User: A single lysine stands among the mostly nonpolar residues of this site on Gll2364, a protein from Gloeobacter. These are the chains.

Target: MVSSATASPAEQIVVQIAARLGIPQSVAVSAAGVAFQFLSRQLEAGTFDTLMERFPAARGWIEQALVTEKQKEESSFLGGMVGKVAGAVGGLGGVGAAAQLFARLGQVGVPADKLDNFVPTFSNVLQENLPADLFQVIKGKLPGI

Starting minibinder: SRRAVRLALKFFKHEYLFSKKSKDKRVKRRFDRELDRAIRRAGGDPIKALKGMVRIAKRFDRNQ

Modelled complex:
């Protein structure tokens, strides 16, 4: 483990998420990758690029999250469940995208008892590490907790 | 809708716990059918559908 004094900004975020949720750092890396991938779909490209300039390691985490998603056979059952939620809500207010996020967080190992705390924790850690105007845009795209 | 997002989150918490405990394909098919029934019963009401799905996921989670 690198110390927080020598860690990149992205590694510092992961260390904080892992510590606050009480989850392994490997799970926090995977979950952060899933969360940043979600933001890449919700934010304007310029805004997302600005975010990645602050956390360049996150691009690799997003790429790894995509690889892991393709490798998981359980995704056929989870994909079916995400589809049922999306169908039930008819695309209401981005609920389908939120459902995909929640399913993927569980798939990469976020324990069920930590799922409801992950997005608030991720949001708080970003707030502590971003300018207020950038954070407000990002906060508006995160699923309401 | 913030309420709908919270219900979806609750659904996946219990669905995840259920899926971790049960590998029986017959039980998973029954879960699937019960969800479809709850969605149909909701008649296009997204909150009613999500509430029904949460109730079913909690039951299957508890019964495994």

How does the binder sit?

Reply: Its first helix lies along the target's Met81, Val85 and Phe102, the second passes the lysine, Lys84, and the third reaches Val89. Every residue we discuss numbered above 64 is the target's; the rest are the binder's. All structures and outcomes here come from computation, with nothing measured by experiment.

User: Comparing each round with the best so far, our working design, tag D32S as better, worse or a tie.

Reply: Better, by prediction. Asp32, in helix 2, packs against the target's Lys84 and forms a salt bridge with it; serine only grazes Phe77, Met81 and Lys84. The contacts don't explain the gain, though Asp36 also pairs with that lysine, so a second acid may be unnecessary. D32S joins the working design.

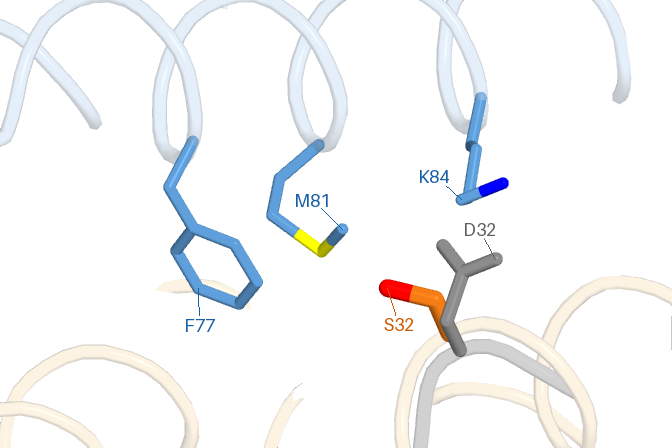
D32S, with the old side chain gray, the new one orange, and the target's Phe77, Met81 and Lys84 blue. Here and below, any dashes link polar atoms that lie close in one sampled model; the text follows the consensus of the predictions, so the two can differ.

User: Estimate whether Y16L improves, impairs or maintains binding.

Reply: It likely impairs it severely. Tyr16, in helix 1, rests against the target's Gly106, Pro111 and Ala112. With leucine there is no reliable pose, so the cause is unclear. Tyrosine stays.

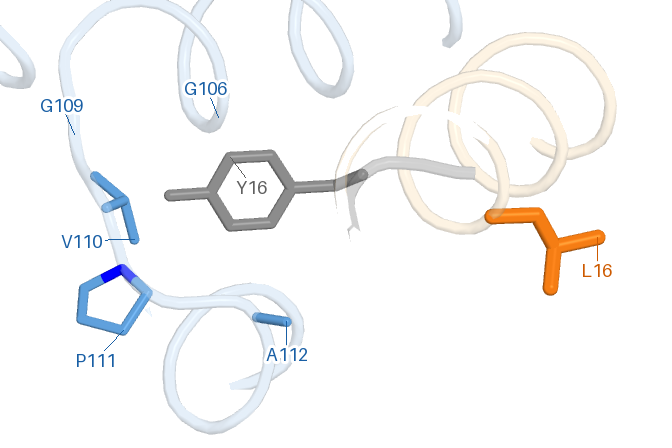
Y16L laid onto the earlier design's pose, near the target's Gly106, Pro111 and Ala112.

User: Does S1V improve binding, or is it a liability?

Reply: It's a predicted liability. Ser1, at the binder's tip, brushes the target's Leu92, Gly93 and Val95. Valine packs against Leu92, but this loop edge may suit a small polar residue better.

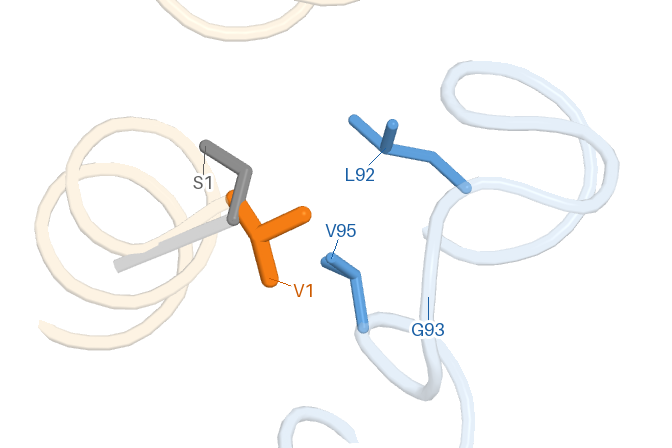
S1V beside the target's Leu92, Gly93 and Val95.

User: Does S1Y enhance binding?

Reply: No, it greatly reduces predicted binding. The ring settles against the target's Gly94 and Val95, which serine hardly reaches. Both larger replacements add packing yet lose, suggesting that bulk is unwelcome here. Ser1 stays.

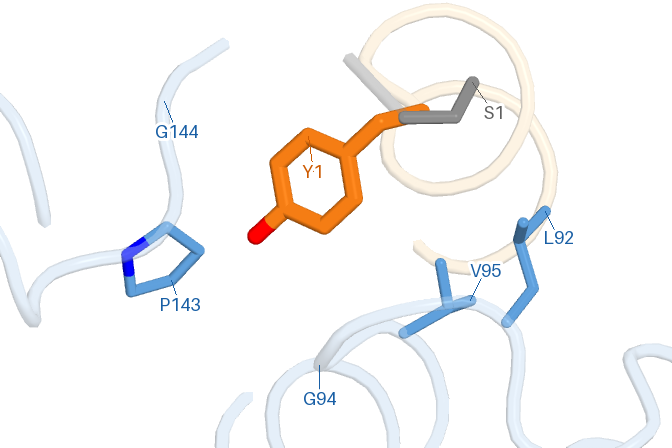
Y1 of the S1Y variant near the target's Leu92, Gly94 and Val95.

User: Does I39A make this a weaker binder?

Reply: Yes, much weaker in the model. Ile39, in helix 2, lies against the target's Lys84 and Ala88, while alanine keeps no stable contact. A methyl group is probably too short to cover that patch, so isoleucine remains.

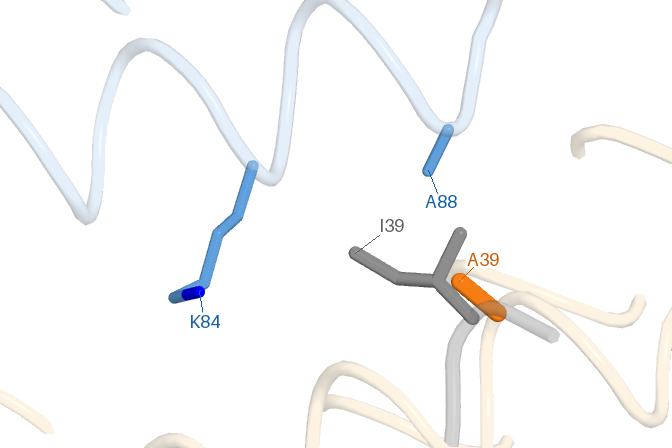
I39A opposite the target's Lys84 and Ala88.

User: Should H14Y be considered a downgrade?

Reply: No, it is essentially a lateral move in the prediction. Neither ring at this helix 1 position makes lasting contact with the target, which probably explains the indifference. His14 stays.

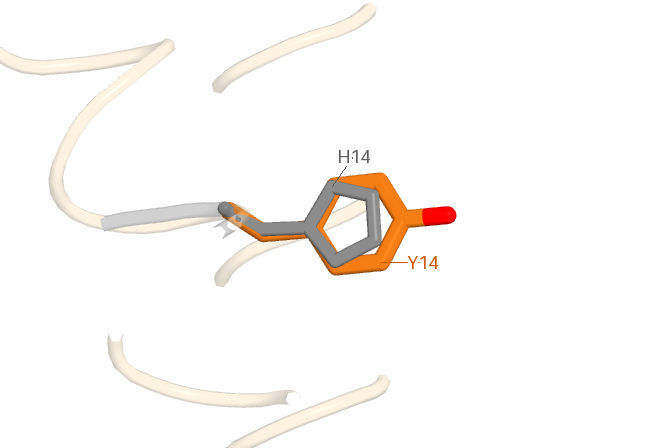
H14Y, with no target residue close enough to be drawn.

User: How would you tag R2W?

Reply: Worse, as computed. Arg2, at the start of helix 1, lightly touches the target's Ile145; tryptophan packs against Gly144 instead. A flexible, charged side chain may suit this loop better than a rigid ring. Arginine is kept.

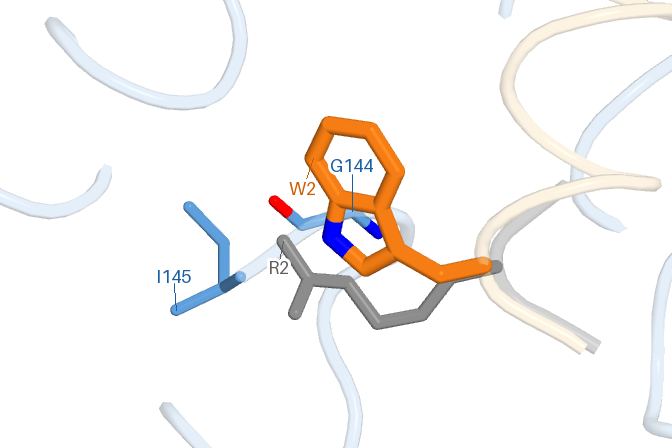
R2W near the target's Gly144 and Ile145.

User: What is your estimate for A4S?

Reply: It likely impairs binding badly. Both residues at this helix 1 position touch the target's Val95, but other contacts disappear: Phe12 with Phe102, Lys13 with Leu115, and Pro46 with Leu92. A hydroxyl in these nonpolar surroundings may disturb how the helix sits. Ala4 stays.

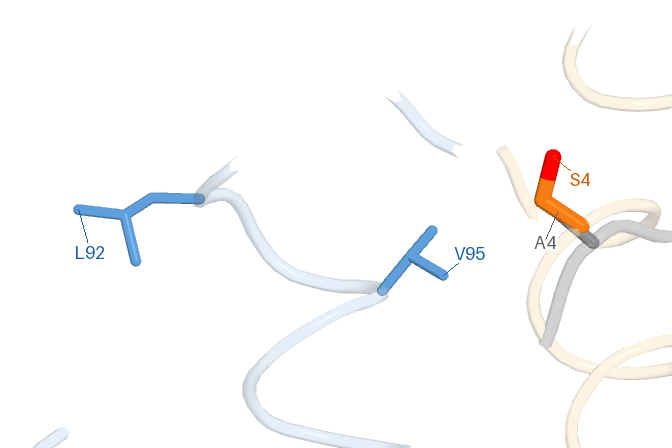
A4S beside the target's Leu92 and Val95.

User: Is P46K an improvement or a liability?

Reply: A serious liability, by prediction. Pro46, in helix 3, sits against the target's Val89 and Leu92, and the lysine variant has no dependable pose. A long, charged side chain plausibly fits poorly on that greasy surface. Proline remains.

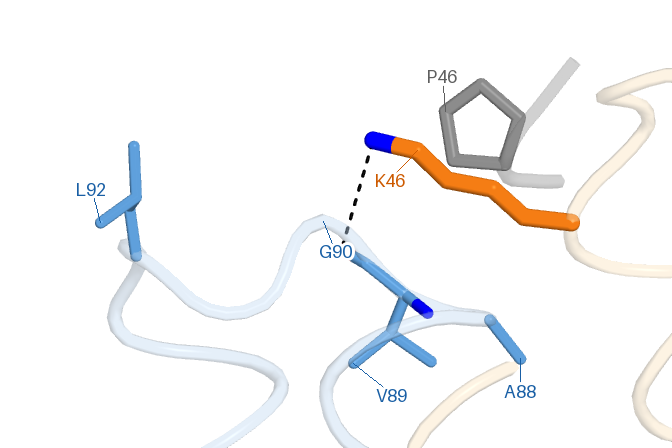
P46K near the target's Ala88, Val89 and Leu92.

User: Does the M53I variant enhance binding?

Reply: No, modelled binding drops. Met53, in helix 3, packs against the target's Lys84 and Val85, whereas isoleucine only skims Val85. The shorter, branched side chain seems to lack the reach, so methionine stays.

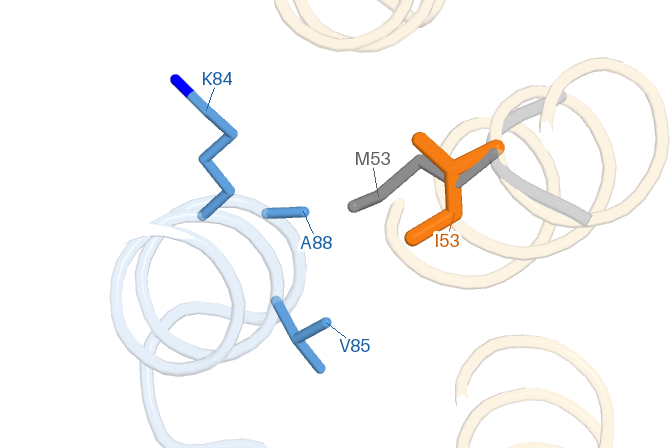
M53I facing the target's Lys84, Val85 and Ala88.

User: Does E15A make the binder weaker?

Reply: Not weaker; it is predicted to be stronger. Glu15, in helix 1, lies against the target's Met81, while alanine contacts Phe77. The binder's Tyr16 gains packing with Leu78 and hydrogen bonds to the backbone of Gly106 and Val110, although Lys13 loses Leu115 and Lys28 loses Phe77. Removing a charge from a nonpolar patch may let the helix settle more snugly. The working design now carries D32S and E15A.

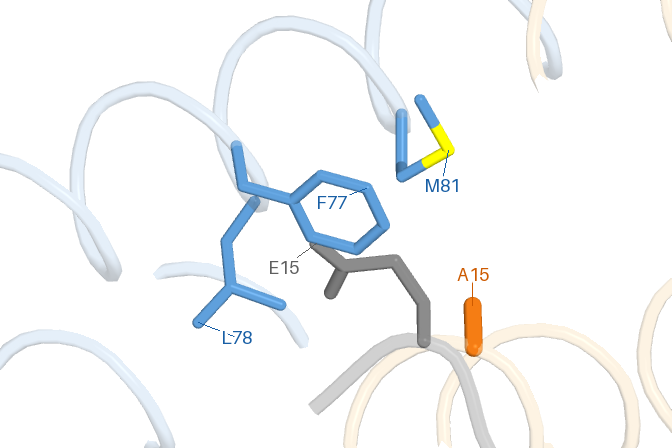
E15A beside the target's Phe77, Leu78 and Met81.

User: Would S19L count as a downgrade?

Reply: Yes, a predicted downgrade. Ser19, in helix 1, hydrogen-bonds to the target's Glu74 and touches Phe77. Leucine packs against Phe77 and Leu78 but cannot make that bond. Lys28 regains Phe77, while Ala15 and Phe18 lose it, and Tyr16 loses its bond to Val110. The extra bulk probably displaces its neighbors, and serine stays.

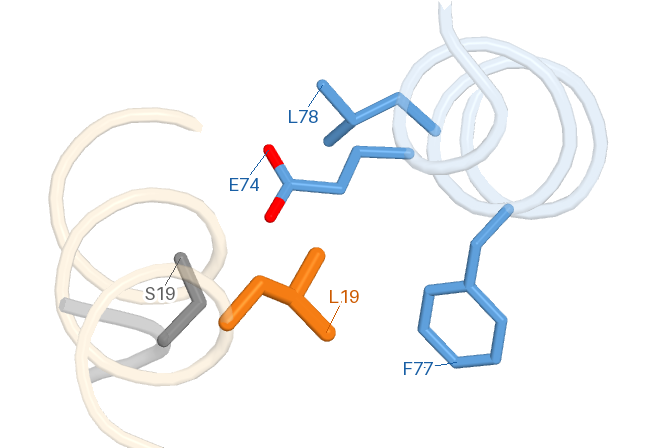
S19L near the target's Glu74, Phe77 and Leu78.

User: Tag Y16N: better, worse or tie?

Reply: A tie, as modelled. Tyr16 packs against the target's Leu78, Gly106 and Ala112 and makes two backbone hydrogen bonds; asparagine merely grazes Gly106. Lys13 regains Leu115 and Lys28 regains Phe77, while Phe12 loses Leu78, Ala15 loses Phe77 and Ala49 loses Ala88. The contacts don't explain the tie. Polarity may matter more than the ring, though leucine was tried before E15A, which clouds the comparison. Tyr16 stays.

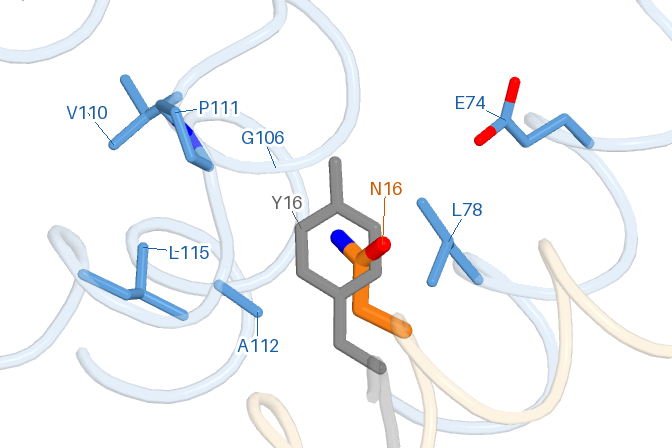
Y16N near the target's Leu78, Gly106, Val110 and Ala112.

User: Does R2K improve, impair or maintain binding?

Reply: It likely maintains it. In this working design, Arg2 hydrogen-bonds to the backbone of the target's Ile145, which lysine only brushes. That bond appears dispensable; set beside tryptophan, the result suggests that flexibility or positive charge counts for more. Arg2 remains.

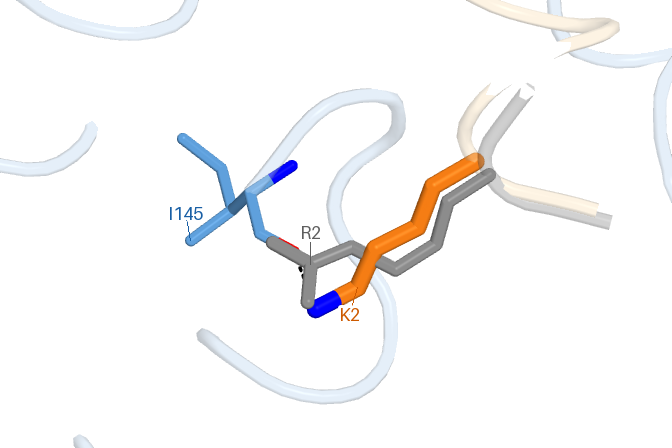
R2K beside the target's Ile145.

User: Does L50K help, or is it a liability?

Reply: It's predicted to be a major liability. Leu50, in helix 3, rests on the target's Val89, and with lysine the pose becomes uncertain. As at position 46, a charge against this nonpolar patch is a plausible cause. Leucine is retained.

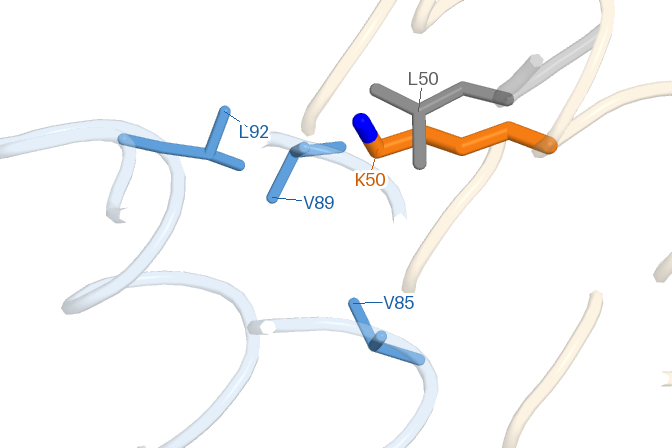
L50K near the target's Val85, Val89 and Leu92.

User: Does A8L enhance binding?

Reply: No, it lowers computed binding. Ala8, in helix 1, lightly touches the target's Val85, Val95 and Phe102. Leucine packs against Val85, Ala98, Ala99 and Phe102, but Val5 loses Val95 and Ala98, and Tyr16 loses its bond to Val110. The larger side chain may wedge the helix away, so alanine stays.

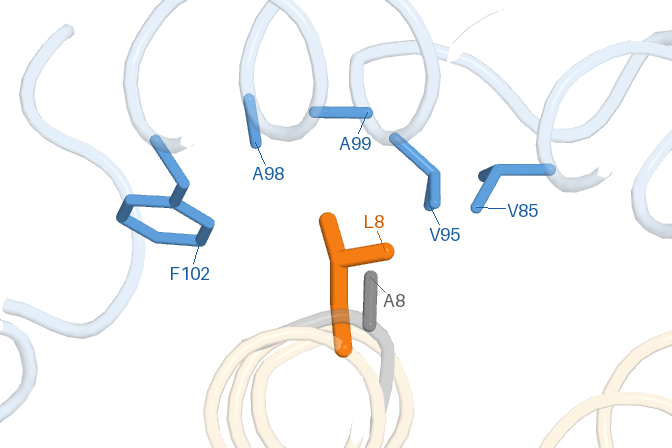
A8L among the target's Val85, Ala98, Ala99 and Phe102.

User: Is the P46A variant a weaker binder?

Reply: Not weaker, just about equivalent in the prediction. Alanine keeps proline's contact with the target's Val89 and gives up Leu92. Given lysine's result, the position seems to need something compact and nonpolar, though not the ring itself. Pro46 stays.

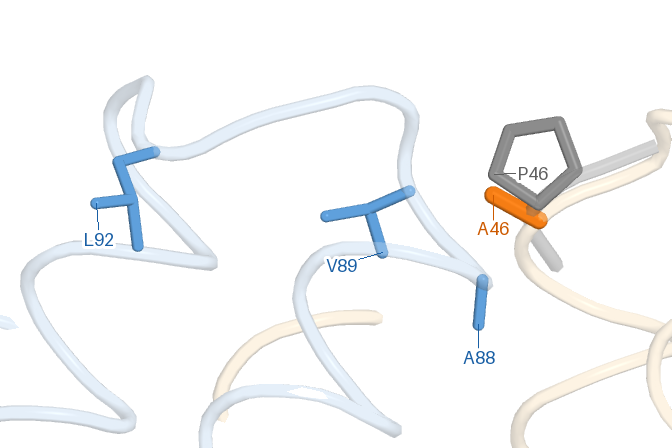
P46A beside the target's Val89 and Leu92.

User: Should F11Y be considered a downgrade?

Reply: Yes, a downgrade as modelled. Both rings at this helix 1 position pack against the target's Met81 and Val85, and the variant even adds contacts, Ala15 with Met81 and Met53 with Ala88. These don't account for the loss, but burying a hydroxyl among nonpolar groups may be costly. Phe11 stays.

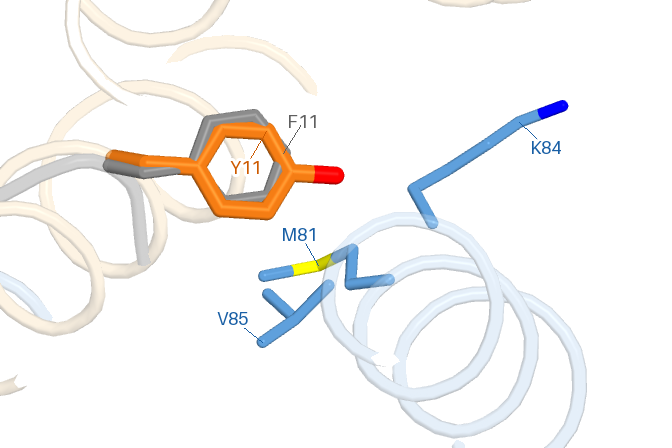
F11Y near the target's Met81, Lys84 and Val85.

User: Which design comes out best overall?

Reply: The one carrying D32S and E15A. It is predicted to bind far better than the start, with a confidently modelled interface in which Ser32 hydrogen-bonds to the target's Lys84.

Final sequence: SRRAVRLALKFFKHAYLFSKKSKDKRVKRRFSRELDRAIRRAGGDPIKALKGMVRIAKRFDRNQ

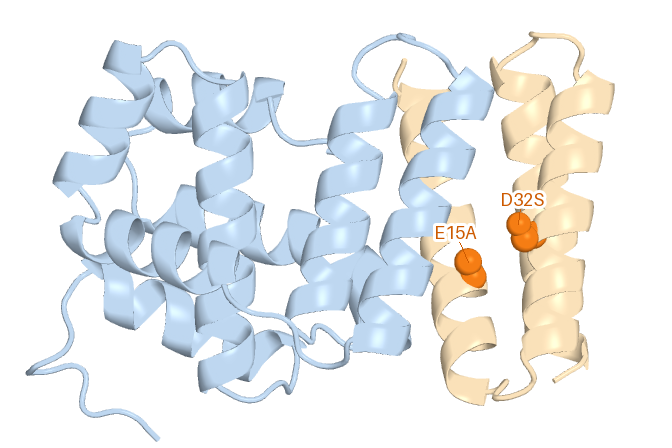
The whole final complex, with the target pale blue, the binder pale orange, and the changed side chains of D32S and E15A as orange spheres.

User: What does this target want from a binder?

Reply: The predictions favor a nonpolar face with closely matched side-chain sizes. On helix 1, Phe11 covers the target's Met81 and Val85, while Val5, Leu9 and Phe12, never changed here, surround Phe102. On the other helices, Ile39 and Met53 supply the reach to pack along Lys84, and Leu50 and a compact proline or alanine at 46 cover Val89. Alanine is favored at binder positions 4, 8 and 15, and serine at 1, 19 and 32.

Around the edge, the models accept arginine or lysine at 2 and tyrosine or asparagine at 16. They retain untested salt bridges from Lys13 to the target's Asp116 and from Asp36 to Lys84.

They disfavor charge at 15, 32, 46 and 50, hydroxyls at 4 and 11, leucine at 16, shorter side chains at 39 and 53, and added bulk at 1, 2, 8 and 19, even when it brings new contacts.